Client: The target is an ABM domain-containing protein from an unclassified Cellvibrio: MAITRINNFEAKVGSEQKLYEFLQSVISVVKNCPGCIGCQLLRSTENSANLVIVEQWDSIEAHRNAASAIPPEQLKAAYDFFATPPSGSYYTE

The starting binder is this nanobody: QVQLVESGGGLVQAGGSLRLSCAASGFTSSDYFIYWYRQAPGKEREWVAAILPDDTGTEYADSVKGRFTISRDNAKNTVYLQMNSLKPEDTAVYYCYVYNYLGYWGQGTQVTVSA

Predicted starting complex, target first:
Amino acid sequence: MAITRINNFEAKVGSEQKLYEFLQSVISVVKNCPGCIGCQLLRSTENSANLVIVEQWDSIEAHRNAASAIPPEQLKAAYDFFATPPSGSYYTE
Amino acid sequence: QVQLVESGGGLVQAGGSLRLSCAASGFTSSDYFIYWYRQAPGKEREWVAAILPDDTGTEYADSVKGRFTISRDNAKNTVYLQMNSLKPEDTAVYYCYVYNYLGYWGQGTQVTVSA
């Protein structure tokens, strides 16, 4: 049974476009992870600093295993774009 | 598989201290941001502290500055939260969280501070 993961992000004032571009690169990496069915980057229509990535996975286990395939070097540069720490949760129908 | 396991919670009187541990496995914790969050009954989860990659810095929510200290022992792949001068309002389940492009929570550890 597929599982949905929703990750929440908030950009610092002035970093909205940079965070968006970073998250596009995250999408490119995540969609190629084994067990990822798909993922989509969304912007809030009410506040452009708020973004979400909605991911579909074969299972929670597939999501947990994907982290071992993702190198850390780009993440350090992106930290300066976050107004608040990212967070996320799993959802089912 | 990425795992985070919190421990060290318990019951403590106001003014007391506790040290929480977050044992990481399946990844090298010094490569990533590790955060402590907490969730009090009936409230939303709130951020408490962060430790930056390569131990290059720490950050704290205003409500805990000067009382809480986050640290990392890279040999044990473990992050700590030293909580001093505890108040009843610090009562919550404490979670660690790693953002590694995907984001993972630990199971949480209960901290209860009695008046």
């Amino acid at each position: 049974m597929a599982i949905t993961r929703i990750n929440n992000f908030e950009a610092k004032v002035g970093s909205e476009q940079k965070l968006y571009e970073f998250l596009q690169s995250v999408i490119s990496v995540v969609k190629n992870c084994p067990g990822c069915i798909g993922c989509q980057l969304l912007r809030s229509t009410e506040n452009s600093a708020n973004l979400v990535i909605v991911e579909q996975w074969d299972s929670i286990e597939a999501h947990r295993n994907a982290a071992s395939a993702i190198p850390p070097e780009q993440l350090k540069a992106a930290y300066d774009f976050f107004a608040t720490p990212p967070s996320g949760s799993y959802y089912t129908e | 598989q990425v795992q985070l396991v919190e421990s060290g919670g318990g019951l403590v009187q106001a003014g007391g201290s506790l040290r929480l541990s977050c044992a990481a496995s399946g990844f090298t914790s010094s490569d990533y941001f590790i955060y402590w969050y907490r969730q009090a009954p009936g409230k939303e989860r709130e951020w408490v502290a962060a430790i930056l990659p390569d131990d290059t810095g720490t950050e704290y929510a205003d409500s805990v500055k000067g009382r809480f200290t986050i640290s990392r022992d890279n040999a044990k792949n473990t992050v700590y939260l030293q909580m001093n001068s505890l108040k009843p309002e610090d009562t919550a389940v404490y979670y660690c969280y790693v953002y590694n492009y995907l984001g993972y929570w630990g199971q949480g550890t209960q901290v209860t501070v009695s008046a």

Consultant: All structures and outcomes here are computed predictions, with no experimental measurement behind them.

Client: Numbering sequentially along each chain, does mutating the binder's Leu102 to Ser and Gly103 to Met leave binding intact?

Consultant: No, it impairs predicted binding. Both original CDR3 residues hydrogen-bond through their backbones to target Arg5, and Leu102 rests against target Val30, His63, Ala66, Ala67 and Ile70. The mutant has no reliable pose, and neither mutation can be singled out. The starting design remains our reference, the best so far.

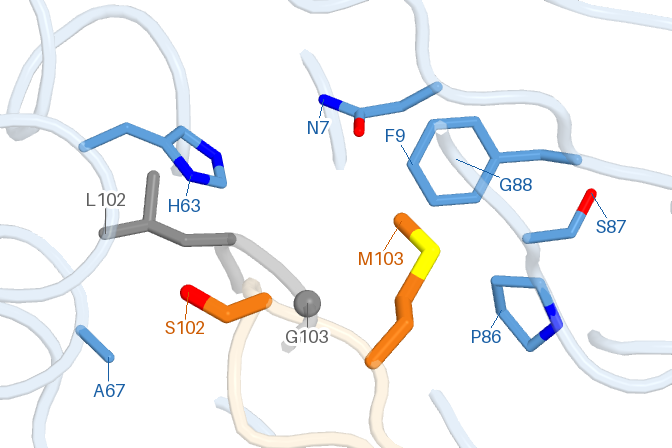
Leu102 to Ser and Gly103 to Met, with old side chains gray, new ones orange and target residues, including His63, Ala67 and Pro86, blue. Throughout, dashed lines are the polar contacts of just the one model drawn; the text follows the consensus of the predictions, so the two can differ.

Client: Does Glu59 to Met weaken or strengthen the binder's grip?

Consultant: It greatly weakens the predicted grip. Glu59 in CDR2 hydrogen-bonds to target Tyr79. Methionine lacks the carboxylate for that bond, which may be why the mutant finds no convincing placement.

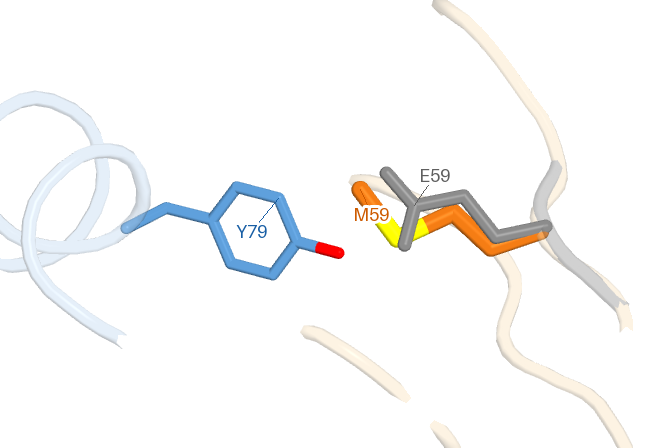
Glu59 to Met, overlaid on the reference pose beside target Tyr79.

Client: Do Asp31 to Ser and Tyr32 to Lys weaken binding?

Consultant: Yes, a large loss is predicted. Both original CDR1 residues touch target Pro72, while Tyr32 also meets target Leu75 and hydrogen-bonds to the Ile70 backbone. Lysine plausibly suits this nonpolar patch poorly, but the mutant's pose is uncertain and either mutation could contribute.

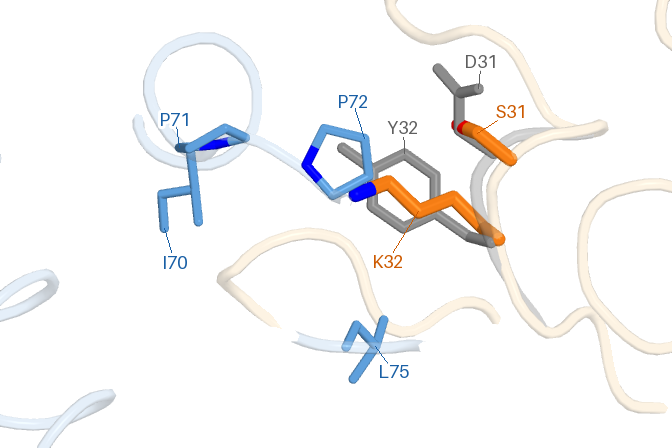
Asp31 to Ser and Tyr32 to Lys, overlaid on the reference pose near target Ile70, Pro72 and Leu75.

Client: Does Tyr32 to Met leave binding intact?

Consultant: No, modelled binding suffers, and no dependable pose emerges. Methionine is nonpolar but has neither ring nor hydroxyl, so hydrophobicity alone seems insufficient beside target Pro72 and Leu75.

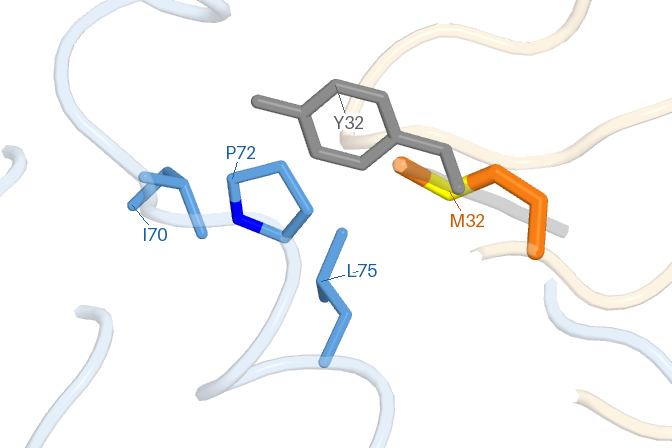
Tyr32 to Met beside target Ile70, Pro72 and Leu75.

Client: Does Pro53 to Asp loosen or tighten the grip?

Consultant: Neither, the predicted grip is essentially unchanged. This CDR2 position swaps packing against target Lys76 for a salt bridge with it. The pose shifts, and binder Glu59 pairs with target Lys12 while binder Tyr37 and Tyr97 lose hydrogen bonds, so gains and losses may cancel. Pro53 stays.

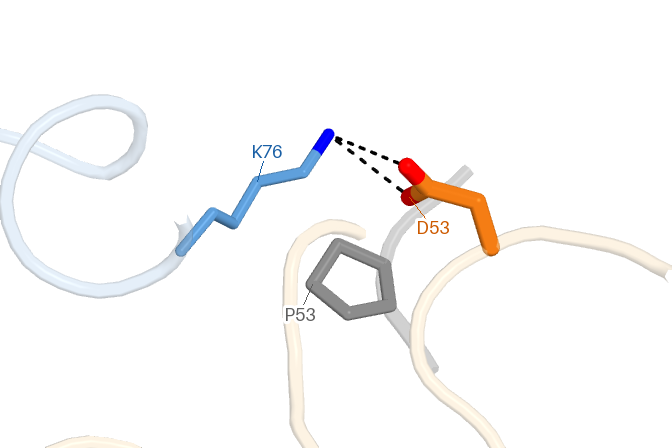
Pro53 to Asp beside target Lys76.

Client: Do Phe33 to Met and Tyr99 to Trp weaken binding?

Consultant: No, they strengthen predicted binding, and this mutant becomes the reference. Met33 in CDR1 keeps the contact with target Tyr79. Trp99 in CDR3 lies against target Phe9, Leu75, Phe82 and Pro86, as tyrosine does, and adds a backbone hydrogen bond to Tyr79. That hydrophobic patch should suit an aromatic ring, but the pose also shifts, and the credit belongs to the pair for now.

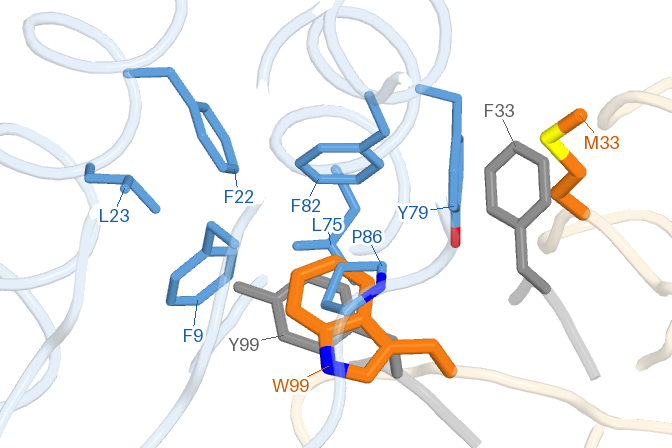
Phe33 to Met and Tyr99 to Trp among target Phe9, Leu75, Tyr79, Phe82 and Pro86.

Client: Does reverting Trp99 to Tyr leave binding intact?

Consultant: Yes, essentially untouched in the prediction. Tyrosine loses target Phe9 but keeps Leu75, Phe82, Pro86 and the backbone bond to Tyr79. Either ring appears to serve, suggesting that Met33 matters more to the preceding gain. The reference keeps Trp99.

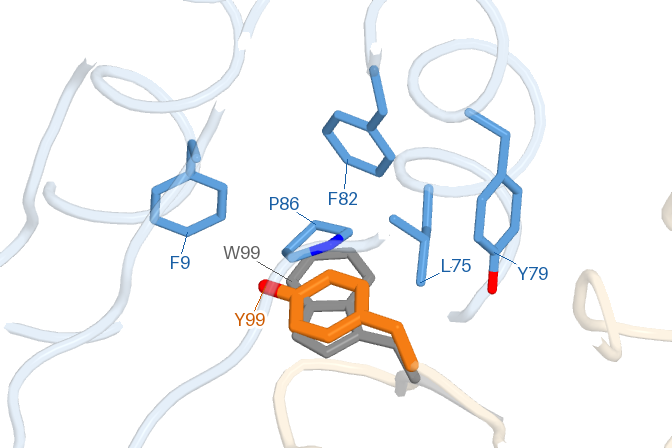
Trp99 to Tyr among target Phe9, Leu75, Tyr79, Phe82 and Pro86.

Client: Do Met33 to Val and Tyr35 to Leu weaken or strengthen the grip?

Consultant: They weaken the computed grip. Position 33 still touches target Tyr79, and position 35 still touches target Pro85. However, the binder shifts and its Tyr32 leaves target Pro72, so these smaller side chains may seat CDR1 less well.

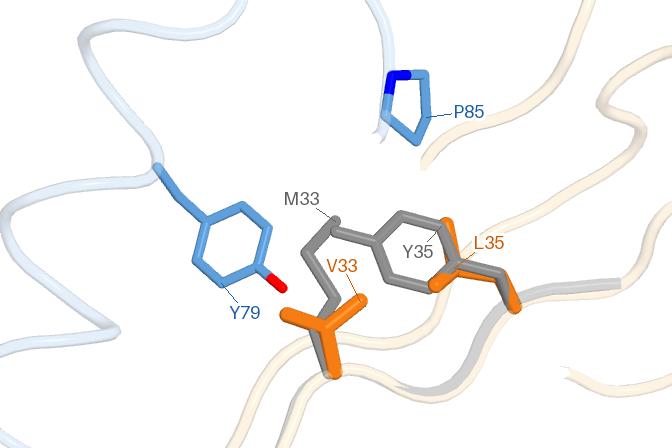
Met33 to Val and Tyr35 to Leu near target Tyr79 and Pro85, with the reference overlaid on the new pose.

Client: Do Asp31 to Asn and Tyr32 to Asp weaken binding?

Consultant: Yes, they are predicted to. The loop gives up its packing against target Pro72 and Leu75, and Asn31 only grazes target Lys76 and Tyr79. Asp32 gains a hydrogen bond to that tyrosine, apparently too little to replace the nonpolar contact.

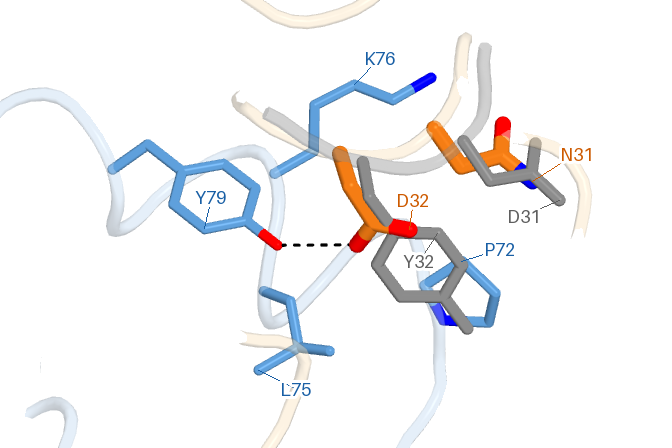
Asp31 to Asn and Tyr32 to Asp near target Pro72, Leu75, Lys76 and Tyr79.

Client: Does Gly103 to Arg leave binding intact?

Consultant: No, it severely impairs predicted binding, leaving no trustworthy pose. Gly103 only brushes target Arg5 in the reference, so lost contacts explain little. CDR3 may need glycine's small size or backbone freedom, which would also fit the earlier mutant carrying Met103.

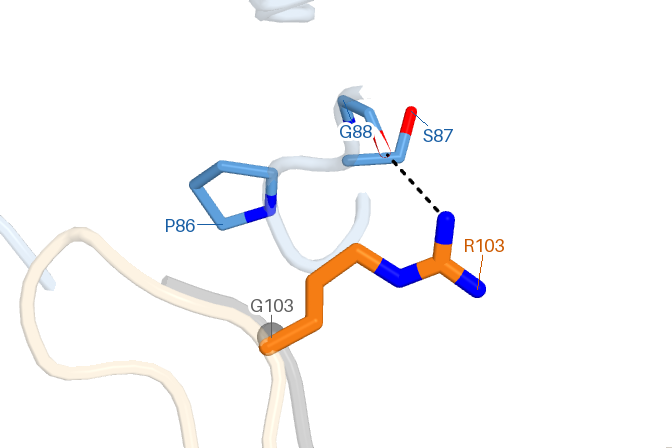
Gly103 to Arg beside target Pro86, Ser87 and Gly88.

Client: Does Asp31 to Asn alone weaken or strengthen the grip?

Consultant: Neither, the modelled grip is about the same, and Asp31 stays. Both side chains touch target Pro72, so the charge seems dispensable. This points to Tyr32 to Asp as the likely liability in the earlier pair.

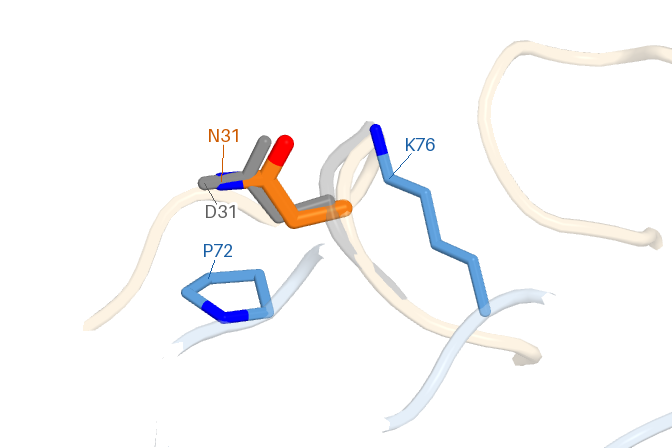
Asp31 to Asn near target Pro72 and Lys76.

Client: Does Leu52 to Trp weaken binding?

Consultant: No, predicted binding looks unaffected. Leu52 in CDR2 makes no consistent contact, whereas tryptophan reaches target Tyr79 and Asp80. Extra packing alone apparently earns little at this partly polar site, and the mutation is not kept.

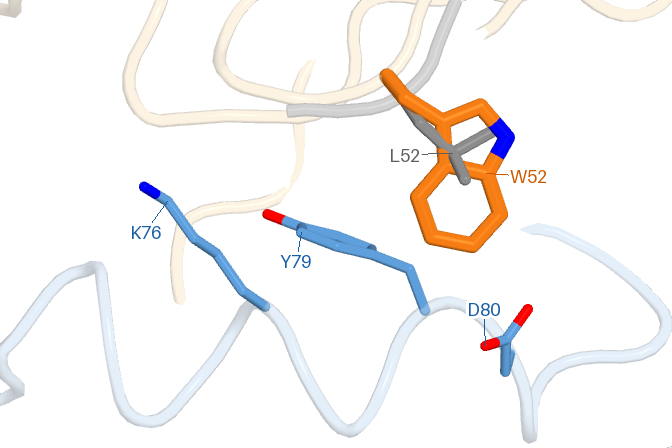
Leu52 to Trp near target Lys76, Tyr79 and Asp80.

Client: Do Tyr32 to Arg and Tyr101 to Leu leave binding intact?

Consultant: No, computed binding falls sharply, and the mutant cannot be placed reliably. In the reference, Tyr32 covers target Pro72 and Leu75, while Tyr101 in CDR3 nestles against target Val26, Val30 and Ile70 and hydrogen-bonds to Glu55. Both rings go at once, so their shares of the loss are unknown.

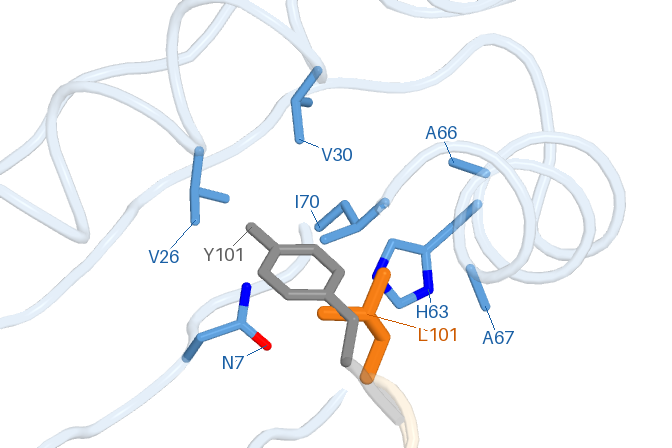
Tyr101 to Leu, from the double mutant, near target Val26, Val30 and Ile70.

Client: Does Tyr101 to Asp loosen or tighten the grip?

Consultant: It loosens the predicted grip drastically, with no credible pose remaining. Aspartate removes the ring from a largely hydrophobic site and could bring a negative charge near target Glu55. Both effects plausibly hurt.

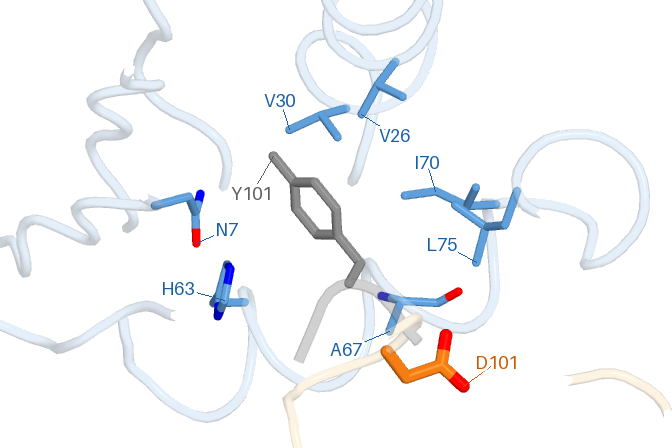
Tyr101 to Asp, overlaid on the reference pose near target Val26, Val30 and Ile70.

Client: Does Met33 to Val alone weaken binding?

Consultant: No, modelled binding looks unaffected, and Met33 stays. Valine retains the contact with target Tyr79, although binder Tyr32 loses target Leu75. The earlier loss with Val33 therefore probably stems from Tyr35 to Leu, alone or in combination.

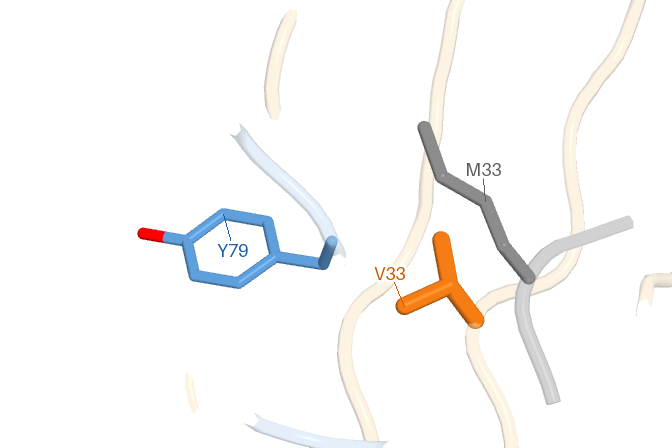
Met33 to Val beside target Tyr79.

Client: Does Pro53 to Tyr leave binding intact?

Consultant: No, it is expected to impair binding. Both residues lie against target Lys76 and Tyr79, so the contacts do not explain the loss. Perhaps the bulky ring fits this loop poorly.

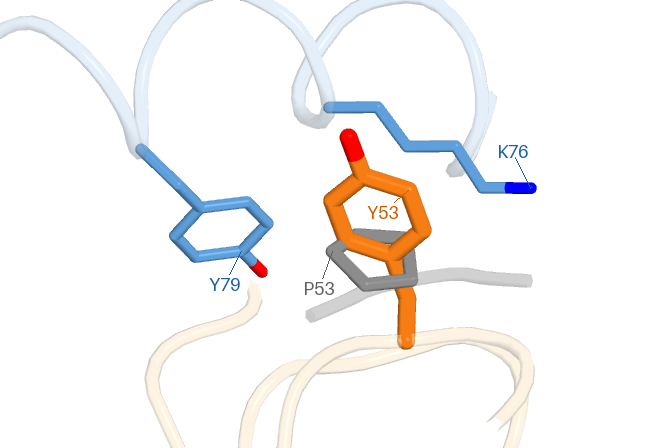
Pro53 to Tyr beside target Lys76 and Tyr79.

Client: Does Leu52 to Tyr weaken or strengthen the grip?

Consultant: It strengthens the predicted grip, and Tyr52 joins the reference. Where leucine has no lasting partner, tyrosine leans on target Tyr79 and hydrogen-bonds to Asp80. Tryptophan reaches the same residues without benefit, so the hydroxyl's bond to the carboxylate is the likely difference.

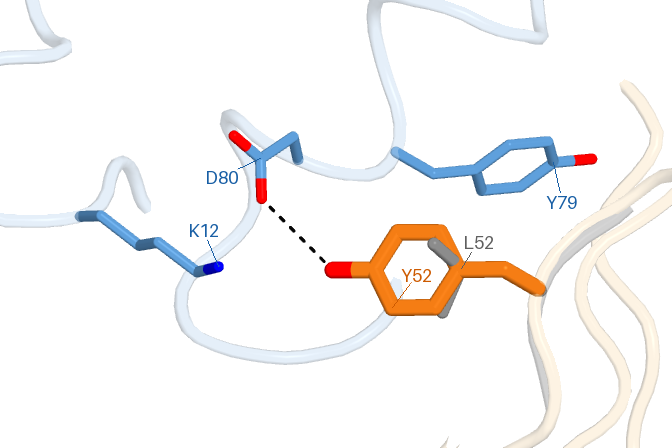
Leu52 to Tyr near target Lys12, Tyr79 and Asp80.

Client: Does Leu102 to Asn weaken binding?

Consultant: No, it strengthens computed binding, and Asn102 enters the reference. Leucine touches target His63, Arg64 and Ala67. Asparagine keeps His63 and hydrogen-bonds to target Arg5 and Tyr90, so its amide seems well matched to these polar neighbours. That need not extend to any polar residue: the shorter serine fares worse in the starting design, albeit paired with Met103.

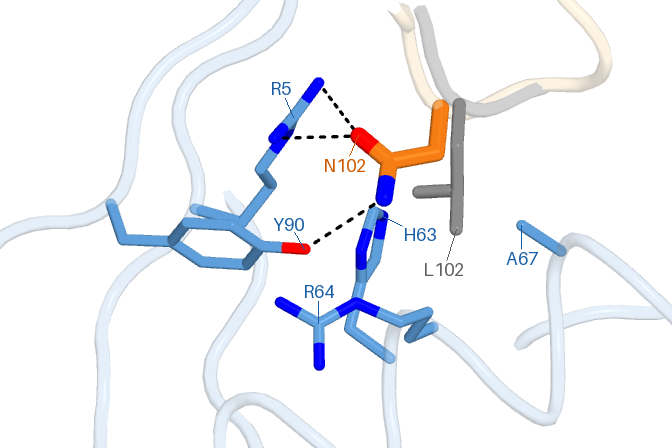
Leu102 to Asn among target Arg5, His63, Arg64, Ala67 and Tyr90.

Client: Do Pro53 to Asp and Gly57 to His leave binding intact?

Consultant: No, they impair predicted binding. Asp53 loses proline's contacts with target Lys76 and Tyr79, and position 57 has no stable partner before or after. Nearby, binder Tyr52 loses its hydrogen bond to target Asp80, and binder Asp54 its salt bridge to target Lys76. Since Asp53 is tolerated in the starting design, either His57 or the changed surroundings may be unsettling CDR2.

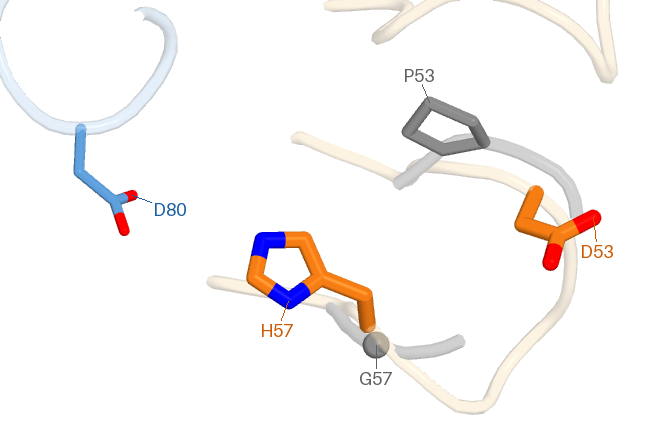
Pro53 to Asp and Gly57 to His near target Asp80, with the reference overlaid on the new pose.

Client: Which design is best overall?

Consultant: The one carrying Phe33 to Met, Leu52 to Tyr, Tyr99 to Trp and Leu102 to Asn. It has a confidently modelled interface and is predicted to bind far better than the start.

Its sequence is: QVQLVESGGGLVQAGGSLRLSCAASGFTSSDYMIYWYRQAPGKEREWVAAIYPDDTGTEYADSVKGRFTISRDNAKNTVYLQMNSLKPEDTAVYYCYVWNYNGYWGQGTQVTVSA

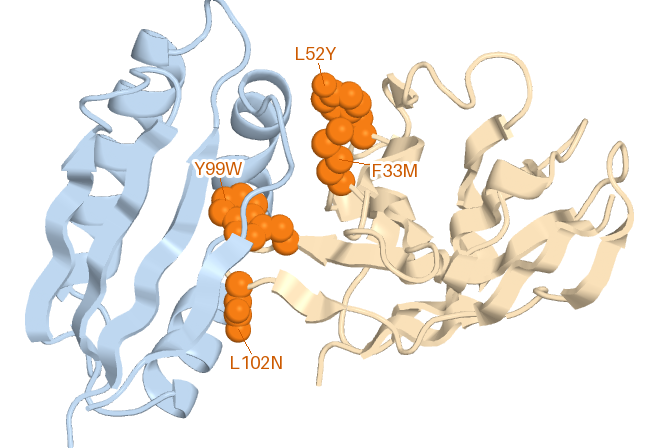
The final complex, with the target pale blue, the binder pale orange and side chains that differ from the start as orange spheres.

Client: What does this target want from a binder?

Consultant: The predictions favor aromatic rings on its nonpolar patches: binder Tyr32 on target Pro72 and Leu75, binder Tyr35 on target Pro85, and Trp or Tyr at binder position 99 against target Leu75, Phe82 and Pro86. Binder Tyr101 offers both a ring for target Val26, Val30 and Ile70 and a hydroxyl for Glu55. At binder position 33, Met or Val serves against target Tyr79.

They also favor well-placed polar partners, namely binder Tyr52 for target Asp80 and binder Asn102 for target Arg5 and Tyr90. The binder's acidic Asp54 and Glu59 pair with target Lys76 and Lys12 in the final model, while binder position 31 accepts Asp or Asn.

On the binder, the predictions argue against replacing Tyr32 or Tyr101 with charged residues, trading Glu59 for methionine, putting a bulky ring at position 53, or giving Gly103 a large side chain.